# Mutating a minibinder against a MazF family regulator

The target is a MazF family transcriptional regulator from unclassified Candidatus Altiarchaeales.

Target sequence: MSTDYMQKDILLVKFPFTDFQGFKKRPVIVISNDEYNSKTLDLVVCAITSNLSYKDYSVLISNDDLDDGYLIKESLIKTSHIATISKRIVIKKIASLNDEKFKEVKENLRLLFKLSGADDKDTSQEGDD

Starting binder sequence: QEEEEEEEGLSDEEALIILRKALEEYKKTGDKEKFLRAFYKYYLYAPDYYDEIVELYKEGENL

Backbone model:
Amino acid sequence: MSTDYMQKDILLVKFPFTDFQGFKKRPVIVISNDEYNSKTLDLVVCAITSNLSYKDYSVLISNDDLDDGYLIKESLIKTSHIATISKRIVIKKIASLNDEKFKEVKENLRLLFKLSGADDKDTSQEGDD
Amino acid sequence: QEEEEEEEGLSDEEALIILRKALEEYKKTGDKEKFLRAFYKYYLYAPDYYDEIVELYKEGENL
């Protein structure tokens, strides 16, 4: 049981729903932080697709973006396609994304969720005093 | 005992055999597009052999 999946790992997972004869095995990237990853039986992930026509909230990745492993096809991380998965459905780690490209993933997530007190409430505006 | 479900489609070993044959056919015919289509279709079917599949793919790319 290799249970030390880390943030930025690209994993192949076996999805239980069967469009049988299609791709049941799907790549995902771990977005949950490593404290969460080490303490739970779950991972929070984004879906990865090789359909490059998908555009919104997606990050293009190729082999130049990997610290480890290999991607046969250039792919998109769909940052709006978030799921919690059990570690039990992970088949294999196939790659790990580098920090520079993962910053794009984090920025997409930040924008998707409007994370930041500054965007909705400017602290300098509170100084209006 | 619960055997792994074989009815879920192509086994890892069957997919690997398909990809090995695709490389050998490419070596014989020079049909790179057929080689690429085979790999793009099946490269995720055999996760236990993913590293070997990557090496086969790289070999075909260098032909």

All structures and effects described here are computed, and none comes from a binding measurement.

## Helix 2 and the positions around it

Problem 1. The template, meaning the best design so far, is initially the starting binder. Its Lys41, in helix 2, has no lasting contact with the target. What does K41V do?

Solution. The mutant is predicted to bind worse and cannot be placed reliably on the target, so the template stays. Contacts do not explain this, though valine's low helix propensity may contribute.

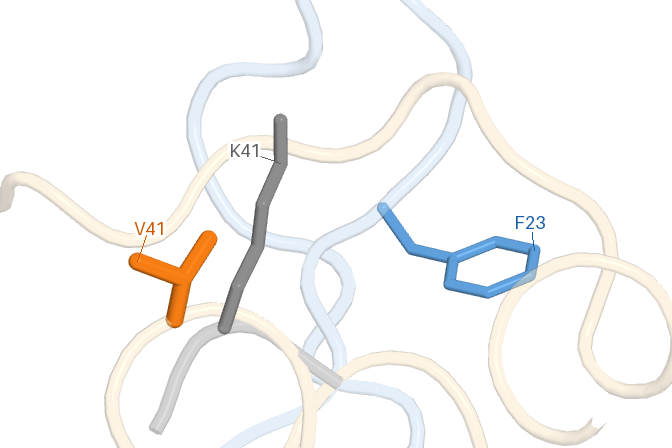
K41V near target Phe23, with the old side chain gray, the new one orange and the target's residues blue. The close-ups each come from a single predicted structure, whose polar contacts are dashed; the text goes by what most predictions agree on, which may be fewer bonds.

Problem 2. Binder Tyr40, also in helix 2, rests against the target's loop residues Ile72 and Lys73. How does Y40V fare?

Solution. It is predicted to bind worse, with an uncertain position on the target. Valine is hydrophobic but probably too short to cover the surface that the ring does.

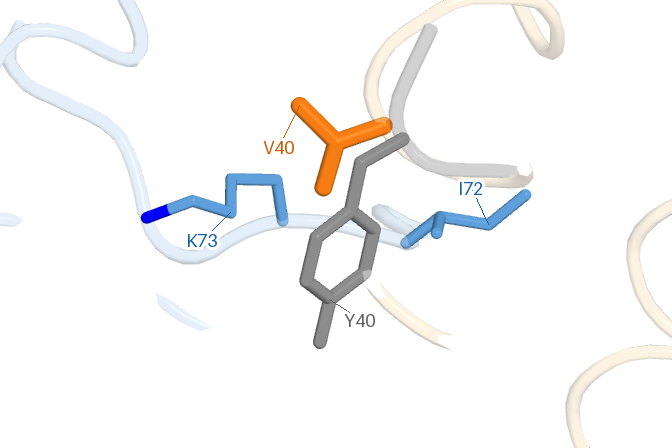
Y40V with target Ile72 and Lys73.

Problem 3. Binder Leu44, in helix 2, meets Leu12 and Pro27 on the target's strands, while Asp51, in helix 3, forms a salt bridge with target Lys92. What follows from L44Y+D51Y?

Solution. This mutant is predicted to bind worse, and no dependable binding mode emerges. Tyrosine may crowd position 44, and it removes the charge at 51. Either change could be responsible.

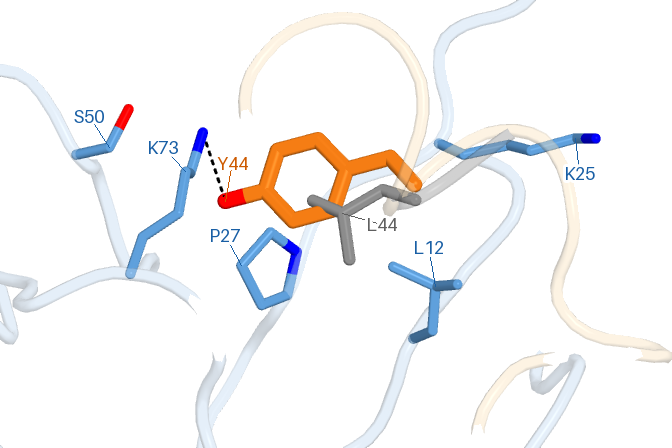
L44Y with target Leu12, Lys25, Pro27, Ser50 and Lys73.

Problem 4. What happens when L44A alone changes the leucine touching target Leu12 and Pro27?

Solution. The binder is predicted to bind worse, and its placement becomes doubtful. Alanine suits a helix, so the likelier cost is lost hydrophobic contact with this patch.

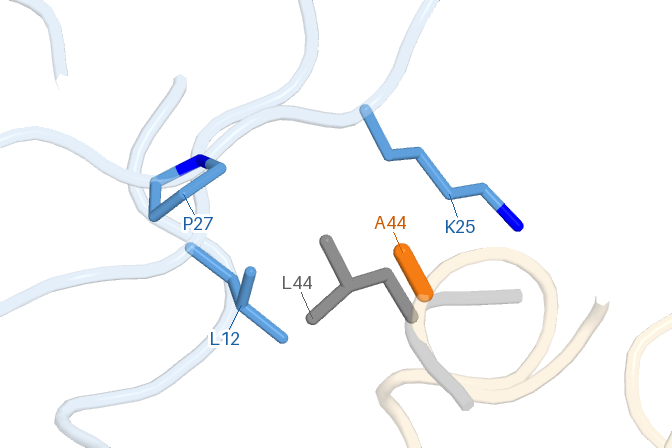
L44A with target Leu12, Lys25 and Pro27.

Problem 5. Binder Asp12, in helix 1, makes a salt bridge with target Lys25, whereas Lys41 has no regular partner. How does D12E+K41W compare with the template?

Solution. The pair is predicted to bind worse, without a clear docking position. Glutamate keeps the charge but may reach too far, or tryptophan may be awkward at 41. Their effects cannot be separated.

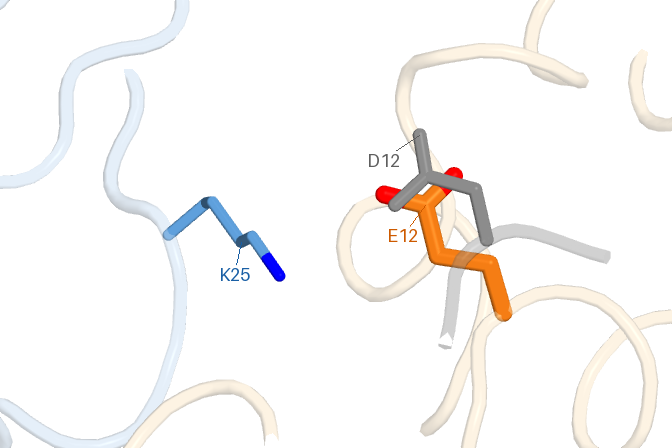
D12E with target Lys25.

Problem 6. Binder Glu8, in the N-terminal loop, makes no consistent target contact. Tyr57, in helix 3, lies against target Tyr70 and Ile72. What is the effect of E8A+Y57L?

Solution. The mutant is predicted to bind far worse, and its orientation is unresolved. Leucine may not replace the broad contact of a ring with target Tyr70, although E8A could share the blame.

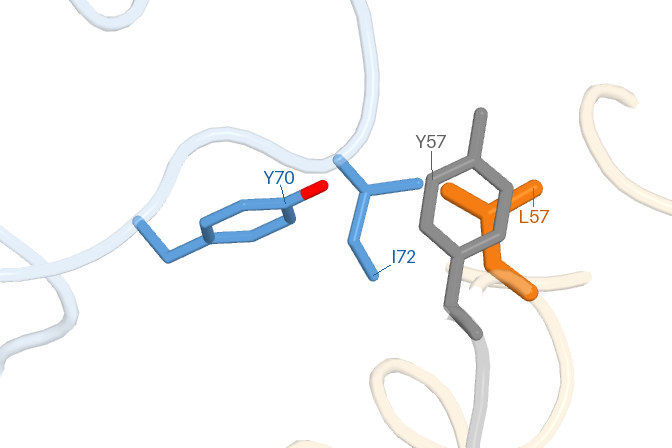
Y57L with target Tyr70 and Ile72.

Problem 7. Y40K puts a long, flexible side chain where binder Tyr40 meets target Ile72 and Lys73. What results?

Solution. Like the valine mutant, it is predicted to bind worse and has no reliable placement. Both lack the ring's flat packing surface, and lysine may also be repelled by target Lys73.

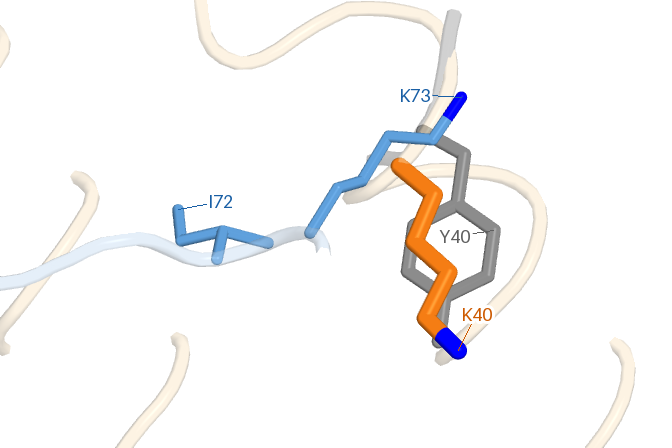
Y40K with target Ile72 and Lys73.

## The N-terminal loop and helix 2

Problem 8. Binder Ala38 belongs to helix 2 and does not engage the target. What does A38I change?

Solution. The mutant is predicted to bind about as well as the template, which is retained. Ile38 also stays clear of the target, so its extra bulk presumably has nothing there to act on.

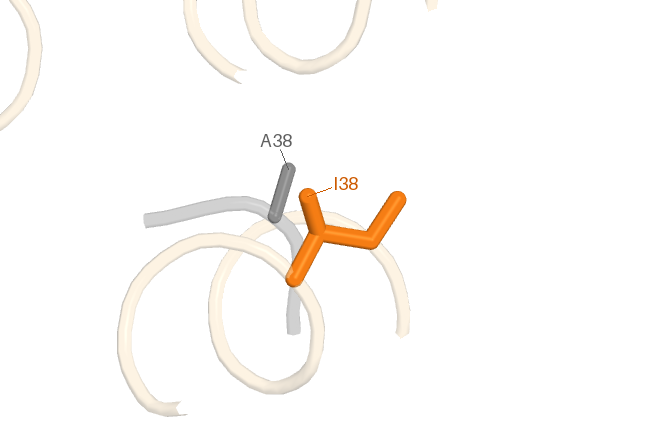
A38I, with no target residue near enough to be drawn.

Problem 9. Binder Glu7, in the N-terminal loop, only grazes target Phe20. How does E7D fare?

Solution. Predicted binding is essentially unchanged, and the mutation is not kept. The binder shifts on the target, and Asp7 now lies against target Lys25. A new contact evidently need not bring a net gain.

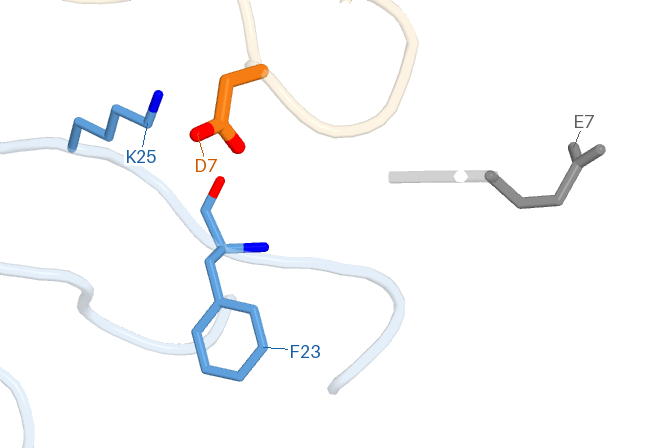
E7D with target Phe23 and Lys25, the old binder overlaid on the new pose.

Problem 10. L44S places a hydroxyl where binder Leu44 meets target Leu12 and Pro27. What is the outcome?

Solution. The serine mutant is predicted to bind worse, and where it sits is unclear. As with alanine, a short side chain probably leaves the nonpolar patch uncovered.

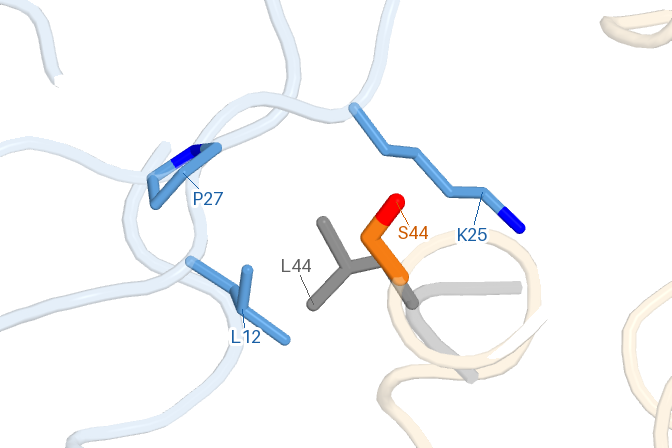
L44S with target Leu12, Lys25 and Pro27.

## Helices 2 and 3 and the binder's loops

Problem 11. Binder Tyr40 contacts target Ile72 and Lys73. Tyr50, in helix 3, hydrogen-bonds to the backbone of target Tyr70 and leans on target Lys92 and Ile94. What does Y40D+Y50V do?

Solution. It is predicted to bind far worse, with no trustworthy model of the complex. Both rings are gone, and valine has no hydroxyl for hydrogen bonding. Other replacements at 40 also cost predicted binding, so Y50V need not account for the whole loss.

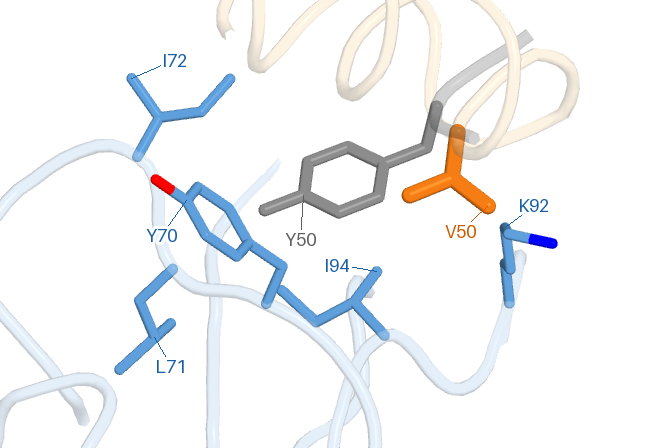
Y50V with target Tyr70, Leu71, Ile72, Lys92 and Ile94, the mutant overlaid on the template's pose.

Problem 12. Binder Pro47, in the loop between helices 2 and 3, nestles against target Leu12, Lys25 and Ile91, while Lys41 has no stable contact. How does K41W+P47E compare?

Solution. This combination is predicted to bind far worse and cannot be positioned with confidence. Glutamate may fit poorly beside the target's nonpolar Leu12 and Ile91, despite the nearby lysines. K41W appears in another unfavorable pair, however, and may contribute.

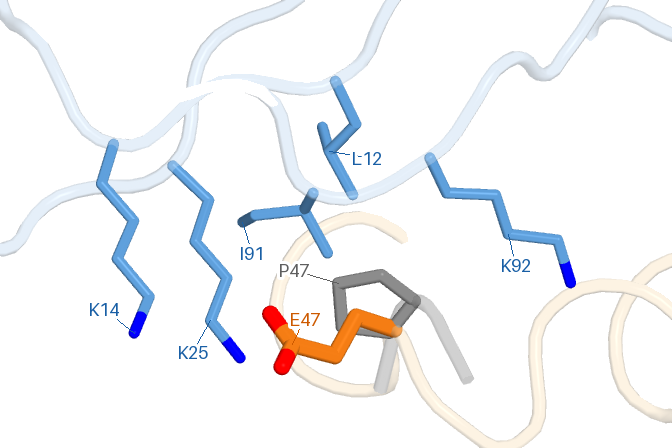
P47E with target Leu12, Lys14, Lys25, Ile91 and Lys92.

Problem 13. Binder Leu44 touches target Leu12 and Pro27, and its helix 2 neighbor Tyr45 makes a backbone hydrogen bond to target Lys25. What comes of L44R+Y45I?

Solution. The mutant is predicted to bind worse, its binding mode left in doubt. Arginine brings charge to a nonpolar patch, which could be enough to explain this. Isoleucine's part is unknown.

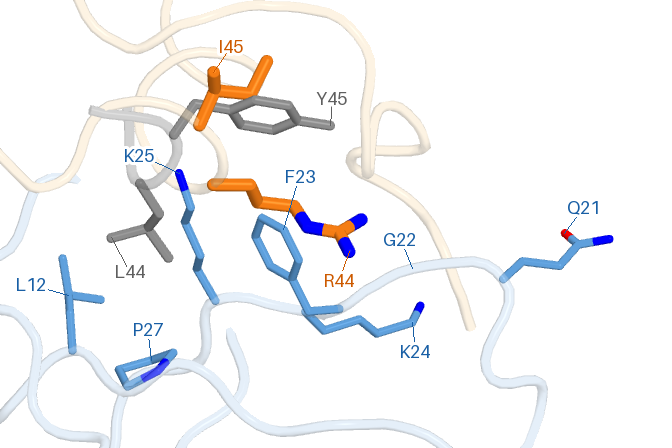
L44R+Y45I with target Leu12, Gln21, Gly22, Phe23, Lys24, Lys25 and Pro27.

Problem 14. Binder Tyr45 has its backbone hydrogen bond to target Lys25, and Asp48, in the loop after helix 2, has no persistent target contact. What is the effect of Y45Q+D48E?

Solution. The pair is predicted to bind better and becomes the template. Gln45 preserves the backbone hydrogen bond, which therefore needs no ring, and Glu48 just reaches target Ile91. These modest contact changes do not clearly explain the gain, and neither mutation can be credited alone.

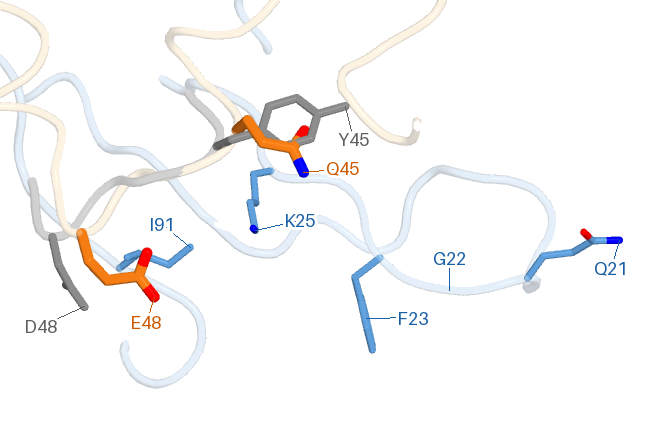
Y45Q+D48E with target Gln21, Gly22, Phe23, Lys25 and Ile91.

Problem 15. In the new template, binder Tyr57 still lies against target Tyr70 and Ile72. How does Y57E fare?

Solution. It is predicted to bind far worse, with no convincing placement. This single mutation shows that position 57 matters, probably because a carboxylate cannot replace a ring against aromatic and aliphatic neighbors.

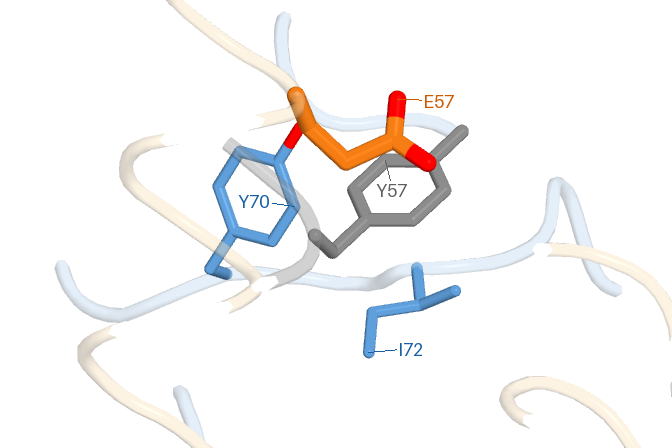
Y57E with target Tyr70 and Ile72, the mutant overlaid on the template's pose.

Problem 16. P47G changes the binder's loop proline, which sits against target Leu12, Lys25 and Ile91. What happens?

Solution. The mutant is predicted to bind far better and takes over as the template. Gly47 only brushes those target residues and Lys92, but its neighbors gain contacts. Binder Glu48 makes a backbone hydrogen bond to target Lys92. Binder Tyr50 stops leaning on that lysine and adds a hydrogen bond to the backbone of target Ile72, which binder Ile53 now touches too.

A smaller, more flexible residue probably lets the loop and helix 3 settle more closely onto the target. Glutamate, tried earlier, also removes the proline ring but takes up more room than glycine.

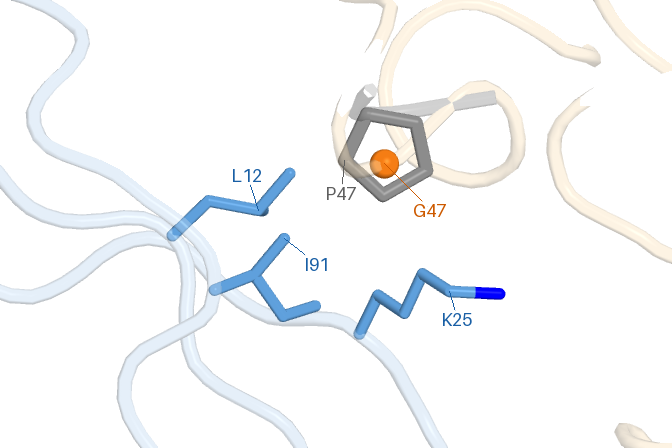
P47G with target Leu12, Lys25 and Ile91.

Problem 17. Binder Glu6, in the N-terminal loop, has no enduring contact with the target. What does E6N do?

Solution. There is no real change in predicted binding, so the template stands. Asn6 likewise finds no partner, suggesting that this charge matters little to the interface.

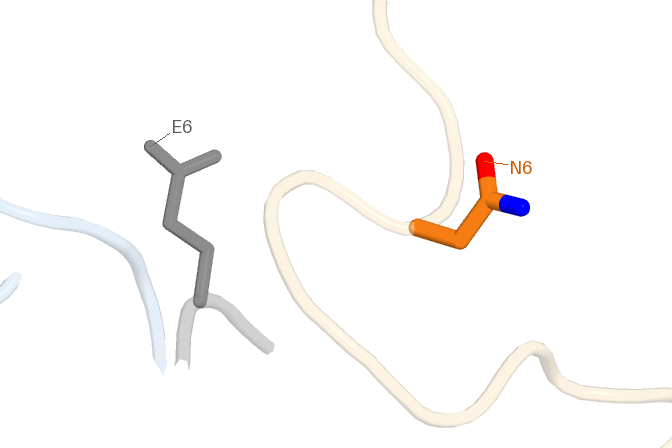
E6N, with the old binder overlaid on the new pose and no target residue near enough to be drawn.

Problem 18. Binder Glu48 has a backbone hydrogen bond to target Lys92, and Tyr57 contacts target Tyr70 and Ile72. How does E48M+Y57L compare with the template?

Solution. The mutant is predicted to bind far worse and is set aside. Met48 loses the hydrogen bond and only skims target Ile91 and Lys92. Leu57 keeps target Ile72 but loses Tyr70, and binder Leu44 parts from target Pro27. New packing by binder Phe39 against target Ile72, and by Tyr50 against target Ile72 and Lys92, apparently cannot compensate. Losing the ring fits the other results at 57, though E48M may add to the cost.

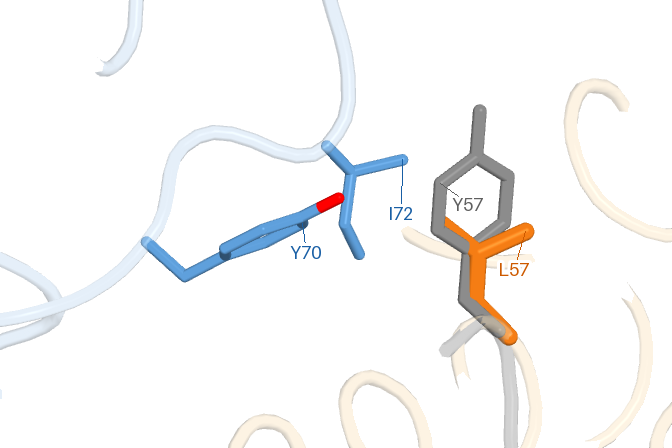
Y57L with target Tyr70 and Ile72.

## The complete interface

The best design carries Y45Q+P47G+D48E. It is predicted to bind far better than the starting binder, and its interface is modelled with confidence.

Final binder sequence: QEEEEEEEGLSDEEALIILRKALEEYKKTGDKEKFLRAFYKYYLQAGEYYDEIVELYKEGENL

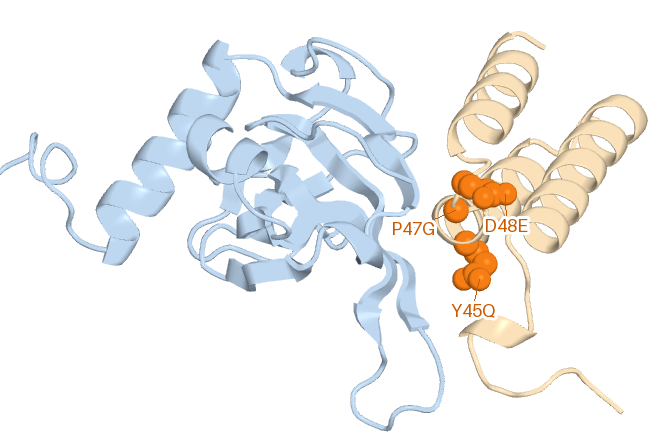
The whole final complex, with the target pale blue, the binder pale orange and the side chains that differ from the start as orange spheres.

The predictions favor broad aromatic and hydrophobic cover for the target's loop from Tyr70 to Lys73. Binder Tyr40 and Tyr43 meet target Ile72 and Lys73, while Val54 and Tyr57 meet target Tyr70 and Ile72. Binder Ile53 adds to the cover of Ile72, and Lys58 to that of Tyr70. Binder Tyr50 hydrogen-bonds to this loop's backbone and rests on target Ile94. The evidence for rings is clearest at 40 and 57, since 50 changes only in a pair, and 43, 53, 54 and 58 are never varied.

Along the target's strands, the predictions favor leucine at binder position 44, against target Pro27, and glycine at 47. Binder Gln45 and Glu48, favored as a pair, make backbone hydrogen bonds to target Lys25 and Lys92 respectively. Binder Asp12 and Asp51 form salt bridges with the same lysines, though neither is tested alone.

The predictions argue against valine or lysine at 40, glutamate at 57, and small side chains at 44. Leucine at 57 and bulky or charged residues at 44 and 47 also look risky, on the evidence of paired mutations. The mutations tried at 6, 7 and 38 offer little, but Lys41 is best retained even though it makes no lasting contact with the target.